Target, beta-microseminoprotein from eels (Anguilliformes): MGALAGATHCQDIVDKTWHAIGSTWRNSACQDCSCNGCCDGFSTPVSIPDDCMMEFDSKQCEYNVFKKADHTQSCVVLSAVGK

Starting minibinder: GHRFVLAMEIVEADDFSALIKVYEVDGKYRAQVVVMSYDKSAREIVEKIEKKFKVIEKKKINGYGYKIELEIDEPNLTPEEVAEKVKKELEKIR

A model of the two together, with the target as the first chain:
């Protein structure tokens, strides 16, 4: 008789935590996961206007894109990849 | 395609930030680095990265940001150690 963690649970590759088959979770790399795999829980902008910048917020798992001259003004993302 | 992220690190330097994601392609580590310069052109930062790492691809986000793919030939390191190695080298850029 063996331990059946692989038969009832899977392991998150990033955090090495164990999760029940059929469950979903967010790992420390901001991925949304199930036992079938993980995808980024955020989009990555790959084109933004020249008067903008972006910063990754690891607590909210998202990029914030805003005017360089006034960080309270958001910017339109021209194109993005992921999620 | 879709690749499993094995490790992630964040760099917060005085004049730029970066998000590092480590994954594996064909038995070798790759590191995706998304770098954003706060107030200067990212070109100088990217050039210093190119001197330290093998760059497979780079894509300009705008005049301050790049998404860069590195090939990391460190088969004896864990993904976490690869991410930390990339982070430490980026932290040396001034």
């Amino acid at each position: 008789m063996g331990a059946l963690a692989g038969a009832t649970h899977c392991q998150d590759i990033v955090d090495k935590t164990w999760h029940a088959i059929g469950s979903t979770w967010r790992n420390s790399a901001c991925q949304d996961c199930s036992c079938n795999g993980c995808c980024d829980g955020f989009s990555t902008p790959v084109s933004i206007p020249d008067d903008c910048m972006m910063e990754f917020d690891s607590k909210q798992c998202e990029y914030n894109v805003f005017k360089k001259a006034d960080h309270t003004q958001s910017c339109v993302v021209l194109s993005a990849v992921g999620k | 395609g879709h690749r499993f992220v094995l490790a992630m690190e964040i760099v917060e330097a005085d004049d730029f930030s970066a998000l590092i994601k480590v994954y594996e392609v064909d038995g070798k580590y790759r590191a995706q680095v998304v770098v954003m310069s706060y107030d200067k052109s990212a070109r100088e930062i990217v050039e210093k990265i190119e001197k330290k790492f093998k760059v497979i691809e780079k894509k300009k986000i705008n005049g301050y940001g790049y998404k860069i793919e590195l090939e990391i030939d460190e088969p004896n390191l864990t993904p976490e150690e690869v991410a930390e190695k990339v982070k430490k080298e980026l932290e040396k850029i001034r």

All structures and binding changes below were computed from predicted interfaces, and none was measured.

## Variant 1

With methionine 36 changed to arginine and isoleucine 61 to leucine, the binder ended up far weaker in prediction than the starting design, the current lead. In the lead, binder Met36 lay against target Met53 and Met54, while binder Ile61 contacted target Val46, Ser47, Ile48 and Met54 and shared a backbone hydrogen bond with Ile48. The variant could not be placed reliably. A charge beside the methionines, the altered branching at 61, or both may have been responsible.

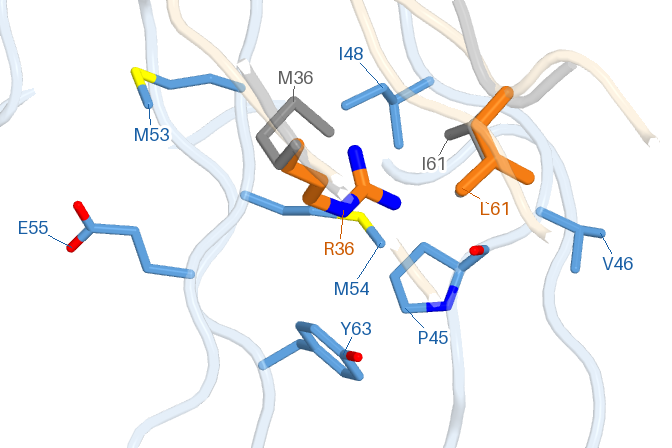
Methionine 36 to arginine and isoleucine 61 to leucine, overlaid on the earlier pose, with old side chains gray, new ones orange and target residues, including Val46, Ile48, Met53 and Met54, blue. In every panel, a dashed line is a polar contact in that particular model; the discussion ignores those that don't recur across predictions.

## Variant 2

For phenylalanine 4 to arginine with isoleucine 61 to threonine, predicted affinity went sharply down. Binder Phe4 had grazed target Gly37 and Cys38, whereas Arg4 rested on target Ile13. The smaller, polar Thr61 only brushed target Val46 and Ser47 and lost the backbone hydrogen bond. Binder Lys59 also left target Val46, although binder Ile10 gained contact with target Ser58. The losses plausibly outweighed the gains.

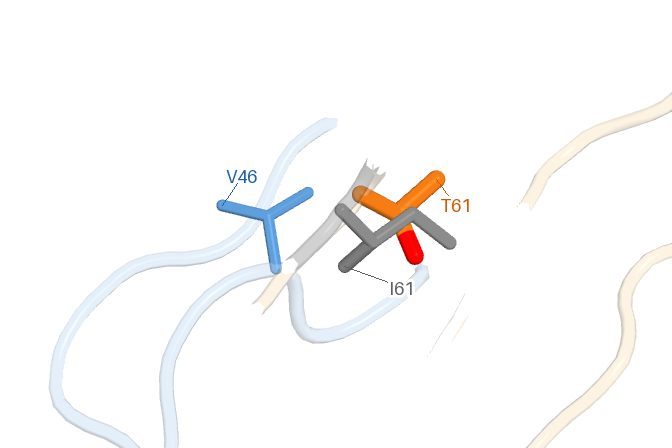
Isoleucine 61 to threonine beside target Val46, with the old binder overlaid on the new pose.

## Variant 3

Against the current lead, the variant with isoleucine 61 to tyrosine and tyrosine 64 to aspartate lost heavily on predicted affinity. Bulky Tyr61 retained only target Val46, and Asp64 gave up the tyrosine's packing and hydrogen bond with target Lys68, despite its complementary charge. The binder shifted: its His2 and Ile10 met target Cys39 and Phe56, while its Met36, Lys59 and Asn62 left target Met53, Val46 and Ile48, respectively.

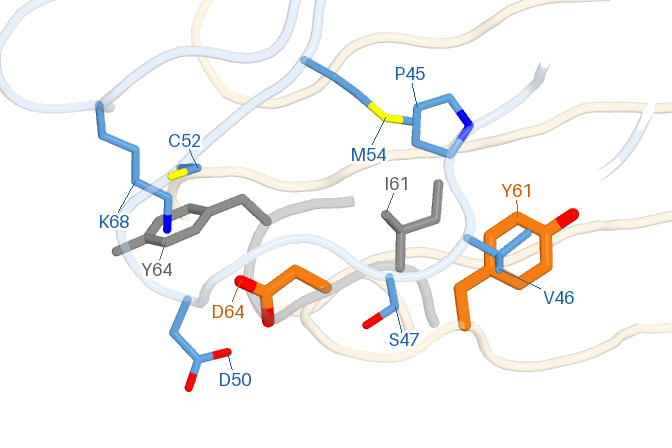
Isoleucine 61 to tyrosine and tyrosine 64 to aspartate, with target Val46, Asp50, Met54 and Lys68.

## Variant 4

Glutamate 24 to isoleucine together with glycine 63 to serine seemed to help modelled binding. Binder position 24 had no stable contact with the target before or after. In a binder loop, Gly63 had only skimmed target Asp50, whereas Ser63 hydrogen-bonded to it through both backbone and side chain. A small hydroxyl donor suits a carboxylate, making serine the likelier contributor, though the substitutions were not separated. Both were carried forward in the new lead.

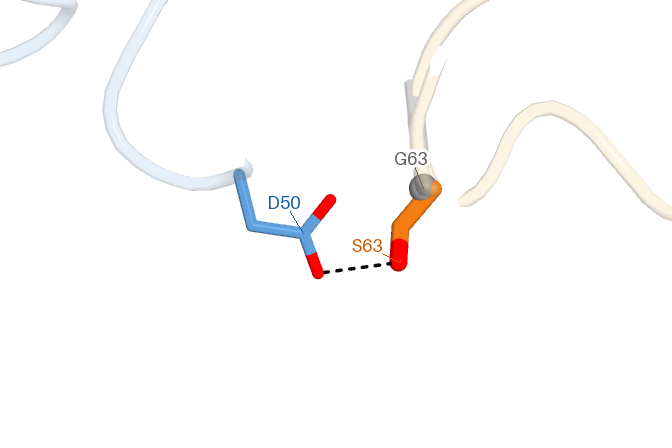
Glycine 63 to serine beside target Asp50.

## Variant 5

Under glycine 1 to glutamine and methionine 36 to histidine, predicted binding was impaired. The binder's previously free first position now touched target Gly82. His36 still lay against target Met53 and Met54, so the contacts alone did not explain the decline. A rigid, polar ring may fit that greasy surface less well than a flexible methionine.

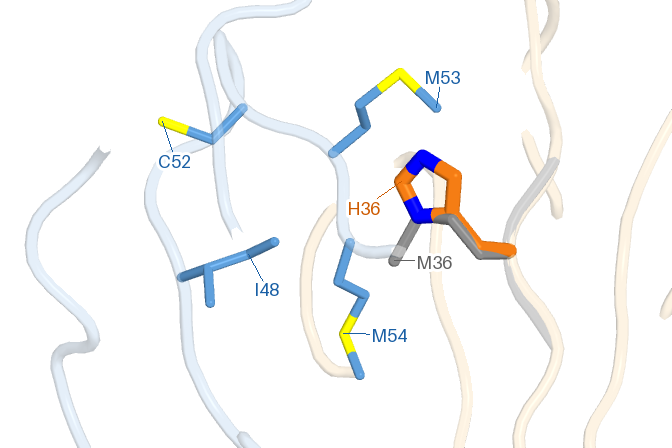
Methionine 36 to histidine near target Ile48, Cys52, Met53 and Met54.

## Variant 6

The binder with methionine 8 to alanine and glutamate 80 to glutamine was predicted to fall far short of the current lead. Met8, on the binder's first strand, had rested on target Ala29, which the short alanine scarcely reached. Glu80, on its second helix, had formed a salt bridge with target Lys16, and neutral glutamine kept no lasting contact. Either loss could have mattered.

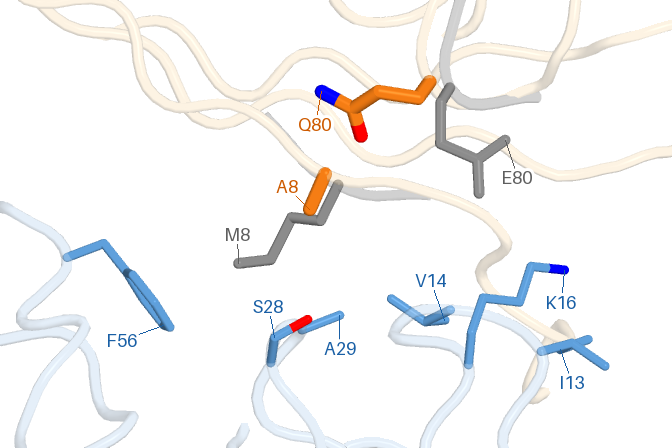
Methionine 8 to alanine and glutamate 80 to glutamine, with target Lys16, Ser28 and Ala29.

## Variant 7

Changing leucine 19 to glutamate and asparagine 62 to aspartate gave a far weaker predicted binder. Leu19 had nestled against target Phe42, Phe56 and Tyr63. Asn62 had contacted target Ile48 and Asp50 and hydrogen-bonded to the backbone of Pro49 and Cys52. No dependable pose emerged. Both acids looked chemically ill suited: one would face aromatic rings, and the other would replace a hydrogen-bond donor with a negative charge beside target Asp50.

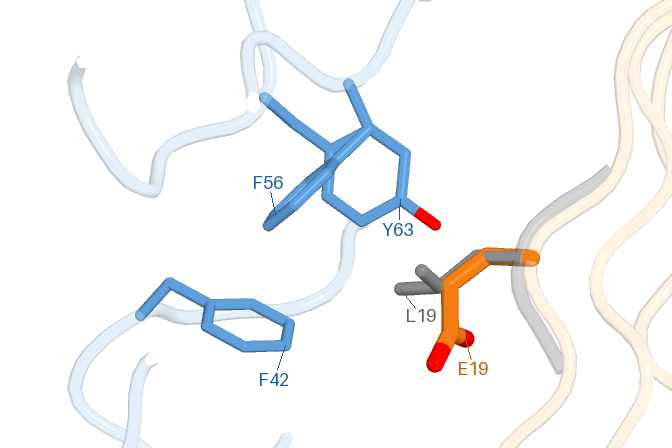
Leucine 19 to glutamate, overlaid on the earlier pose among target Phe42, Phe56 and Tyr63.

## Variant 8

For glycine 1 to glutamine with tyrosine 29 to arginine, predicted affinity stayed about flat. Neither binder position held a consistent target contact before or after, and the lead was unchanged. The apparent tolerance of Gln1 here pointed toward His36 as the likelier liability in variant 5.

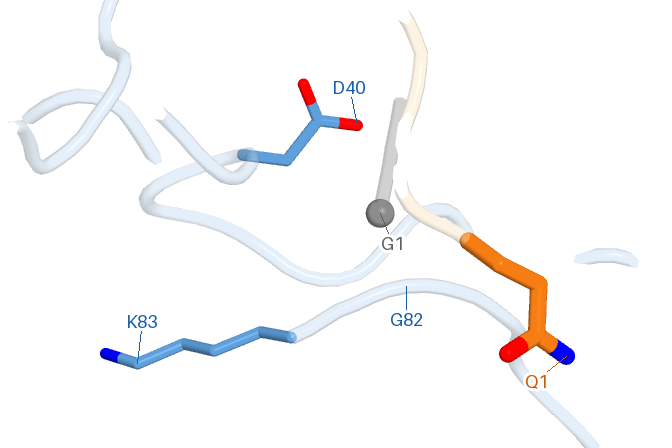
Glycine 1 to glutamine, with target Asp40, Gly82 and Lys83.

## Variant 9

Against the current lead, arginine 3 to glutamine with isoleucine 61 to glutamine lost by a wide margin on computed affinity. Binder position 3 remained peripheral, near target Gln31 and Cys38. Gln61 kept target Val46 and the backbone bond to Ile48, and added a hydrogen bond to the Pro45 backbone, but no longer packed against Ser47, Ile48 or Met54. Binder Tyr38 also lost its backbone bond to target Lys68, and binder Lys67 left target Val46. The added polar bond apparently could not replace the nonpolar fit.

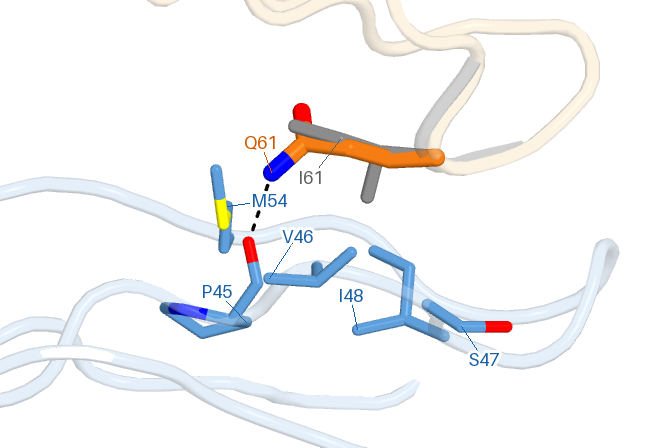
Isoleucine 61 to glutamine among target Pro45, Val46, Ser47, Ile48 and Met54.

## Variant 10

Isoleucine 10 to leucine with glutamate 80 to arginine seemed to hurt modelled binding severely. Binder position 10 grazed target Phe56 and Ser58 either way. Arg80 lost the salt bridge to target Lys16, which it might repel. Elsewhere, binder Met36, Lys59 and Ile61 lost their respective contacts with target Met53, Val46 and Ser47. Binder Met8 gained target Cys30, but binder Glu12 approached the like-charged target Glu55, so the cost may have been widely spread.

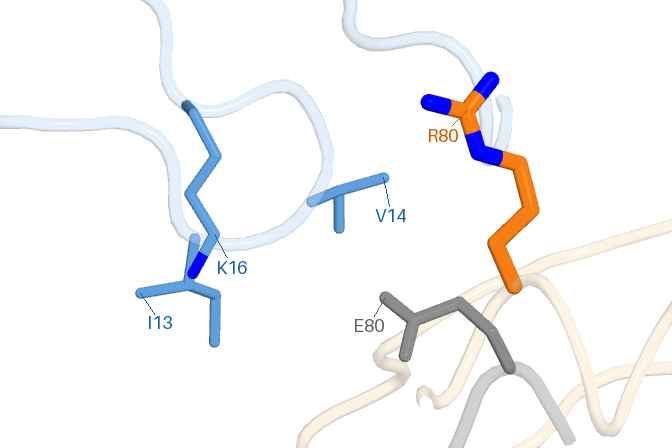
Glutamate 80 to arginine, with target Ile13, Val14 and Lys16.

## Variant 11

With valine 5 changed to alanine and lysine 67 to serine, the design was predicted to bind much like the current lead. Ala5 exchanged faint contacts around target Ile13, Val14 and Gln31 for a backbone hydrogen bond to Gln31, and binder Phe4 settled against target Cys38. Binder Ser67 and Lys59 both lost target Val46. Gains and losses may have cancelled, and neither substitution was kept.

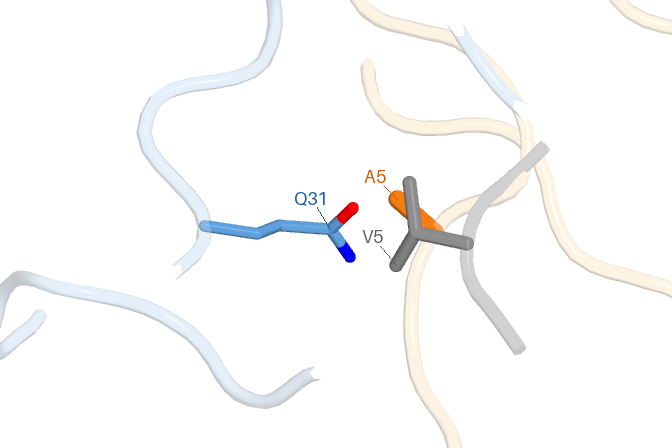
Valine 5 to alanine beside target Gln31.

## Variant 12

Under leucine 19 to arginine and glutamate 80 to lysine, predicted binding was greatly impaired. The complex had no trustworthy arrangement, leaving only the old contacts to interpret. Arg19 would bring a charge into the target's aromatic cluster, while Lys80 would turn the salt-bridge partner of target Lys16 into a like charge.

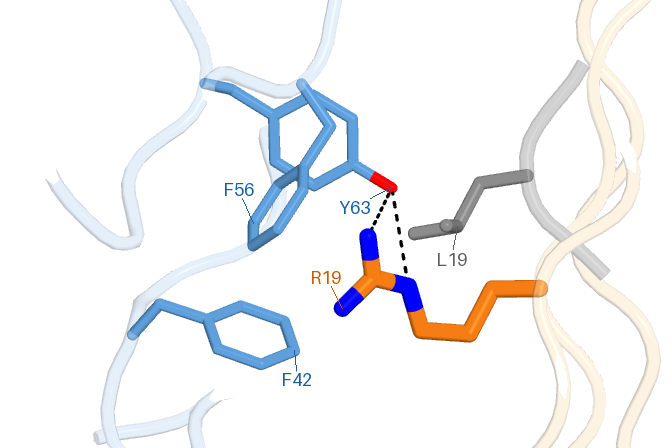
Leucine 19 to arginine, with target Phe42, Phe56 and Tyr63.

## Variant 13

The binder with lysine 21 to arginine and lysine 67 to leucine was predicted to outbind the current lead. Arg21, on the binder's second strand, preserved the salt bridge to target Asp40 and added packing against target Phe42. Its flat guanidinium group can pair with an acid while lying against a ring, which may explain the gain. Leu67 only brushed target Thr44 and Val46, where lysine had leaned on Val46. Both substitutions joined Ile24 and Ser63 in the new lead.

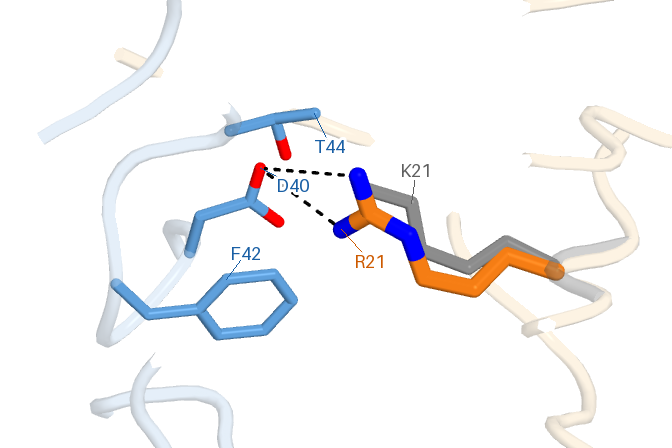
Lysine 21 to arginine near target Asp40, Phe42 and Thr44.

## Variant 14

For glycine 1 to valine with leucine 19 to isoleucine, predicted affinity went down. Val1 lost glancing contacts with target Cys38, Cys39 and Asp40. Ile19 retained target Phe56 but gave up Phe42 and Tyr63. Isoleucine branches closer to the backbone than leucine, so the result suggested that this cluster was sensitive to shape as well as hydrophobicity.

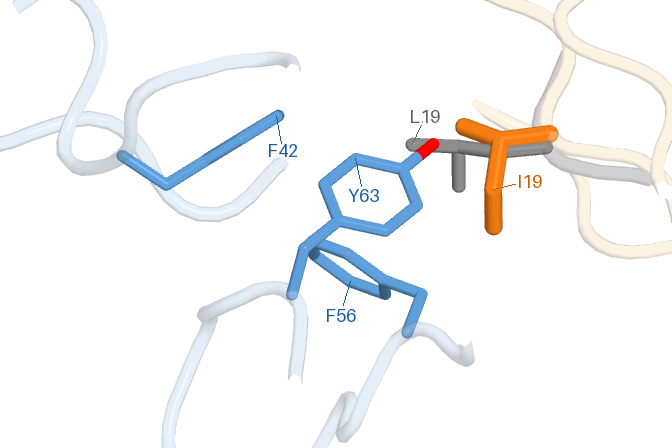
Leucine 19 to isoleucine, with target Phe42, Phe56 and Tyr63.

## Variant 15

Against the current lead, arginine 3 to glutamine with leucine 6 to isoleucine roughly tied on predicted affinity. Binder position 3 traded a slight contact with target Gln31 for one with Asp40, and Ile6 sat against target Ile13 as leucine had. Neither was adopted. Since Gln3 appeared harmless here, Gln61 became the stronger suspect in variant 9.

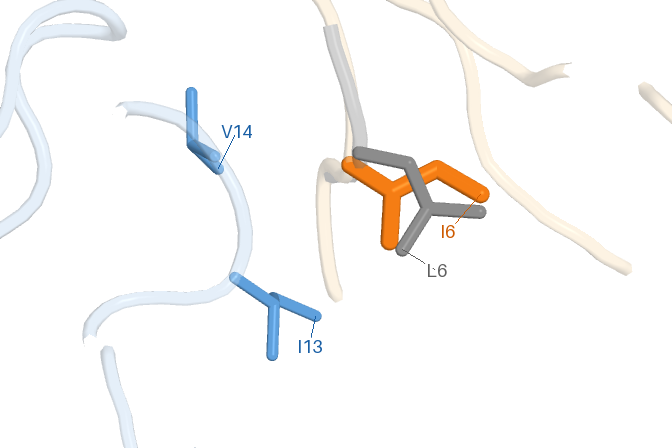
Leucine 6 to isoleucine beside target Ile13 and Val14.

## Variant 16

Isoleucine 10 to phenylalanine with leucine 19 to lysine seemed to do great harm to modelled binding. Phe10 turned a marginal contact with target Phe56 into fuller packing. Lys19 still reached target Phe56 and Tyr63 but lost Phe42. The cost of holding a charged amine against nonpolar rings probably exceeded any benefit from the phenylalanine.

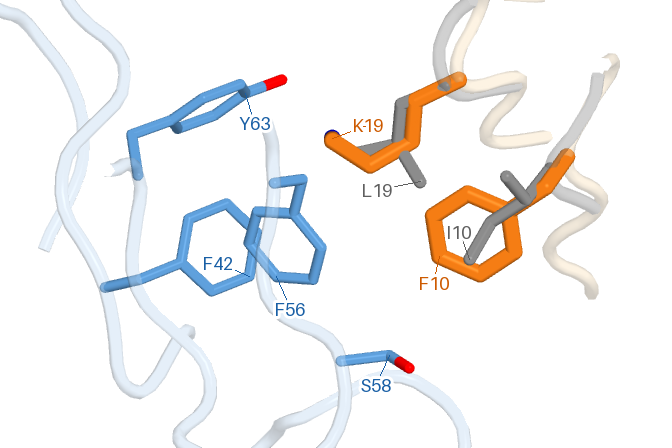
Leucine 19 to lysine and isoleucine 10 to phenylalanine, with target Phe42, Phe56, Ser58 and Tyr63.

## Variant 17

Changing valine 5 to threonine and arginine 21 to phenylalanine left a much weaker binder in the prediction. Thr5, like valine, made only light contacts around target Val14, Ala29 and Gln31. Phe21 kept target Phe42 but could not form the salt bridge to Asp40, and binder Leu19 lost its own contact with Phe42. Ring packing alone appeared insufficient at position 21.

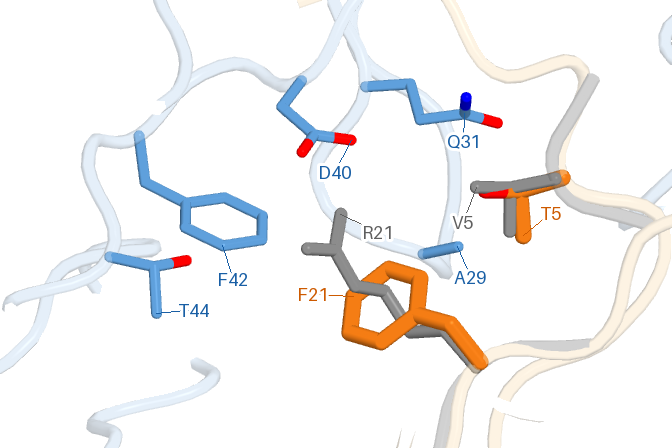
Valine 5 to threonine and arginine 21 to phenylalanine, with target Ala29, Gln31, Asp40 and Phe42.

## Variant 18

Under arginine 21 to asparagine and asparagine 62 to glycine, computed binding was impaired. Short, neutral Asn21 lost target Asp40 and hardly reached Phe42. Gly62 lost the hydrogen bonds to target Pro49 and Cys52 and most of its packing, while neighbouring binder Ile61 lost target Ser47 and its backbone bond to Ile48. Binder Ser63 rearranged its bonding and packed against target Asp50, and binder Tyr38 gained a hydrogen bond to target Glu55, perhaps cushioning the losses.

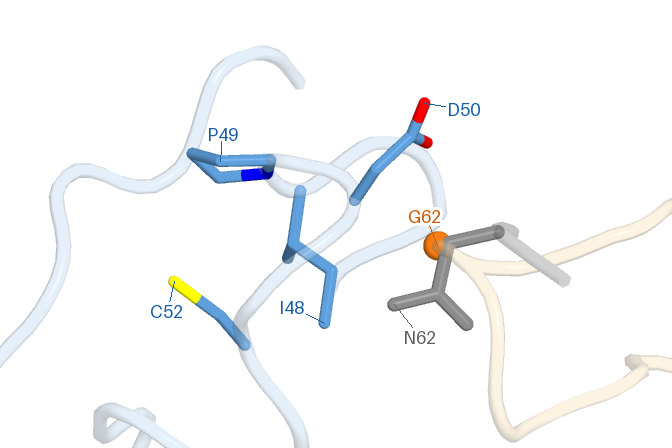
Asparagine 62 to glycine near target Ile48, Pro49, Asp50 and Cys52.

## Variant 19

The binder with leucine 6 to histidine and arginine 21 to lysine was predicted to underperform the current lead. His6 only skimmed target Ile13 and Val14, where leucine had rested on Ile13. Lys21 kept the salt bridge to target Asp40 but lost Phe42, while binder Phe4 gained target Cys38. This was consistent with an advantage for arginine, although His6 could also have caused the decline.

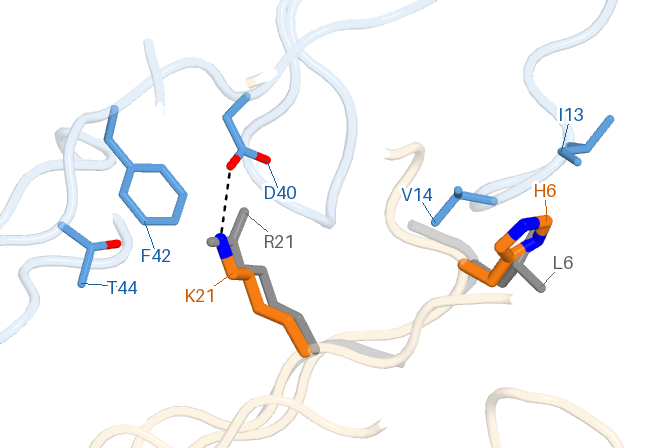
Arginine 21 to lysine and leucine 6 to histidine, with target Ile13, Val14, Asp40 and Phe42.

## Final design

The best design overall was variant 13: GHRFVLAMEIVEADDFSALIRVYIVDGKYRAQVVVMSYDKSAREIVEKIEKKFKVIEKKKINSYGYLIELEIDEPNLTPEEVAEKVKKELEKIR

It carried glutamate 24 to isoleucine, glycine 63 to serine, lysine 21 to arginine and lysine 67 to leucine. Its interface was modelled with confidence, and its predicted binding was far better than that of the starting design.

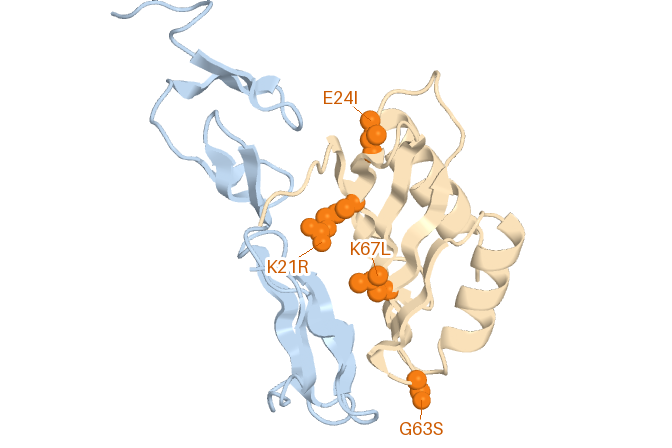
The whole final complex, with the target pale blue, the binder pale orange and side chains that differ from the start as orange spheres.

## What the predictions favored

Because substitutions came in pairs, the preferences of single positions remained inferences. The predictions favored closely fitted nonpolar side chains on the binder's strands: Leu19 against target Phe42, Phe56 and Tyr63, and Ile61 against target Val46 through Ile48 and Met54, with its backbone bond intact. Binder Met36, Met8 and Leu6 extended this surface onto target Met53 and Met54, Ala29 and Ile13, respectively, with isoleucine tolerated at 6.

The favored polar residues were binder Arg21, engaging both target Asp40 and Phe42; binder Asn62, bonding to the target backbone at Pro49 and Cys52; and binder Ser63, bonding to target Asp50. Binder Tyr64 lay against target Lys68. Glutamate also seemed worth keeping at binder position 80, although its salt bridge to target Lys16 was not among the final contacts.

Predicted binding suffered in variants that put charge at binder position 19 or 36, reshaped 19 or 61 even conservatively, shortened 8, or removed the positive charge at 21, the amide at 62 or the acid at 80. Binder positions 1, 3, 5, 29 and 67 appeared to leave more room for change.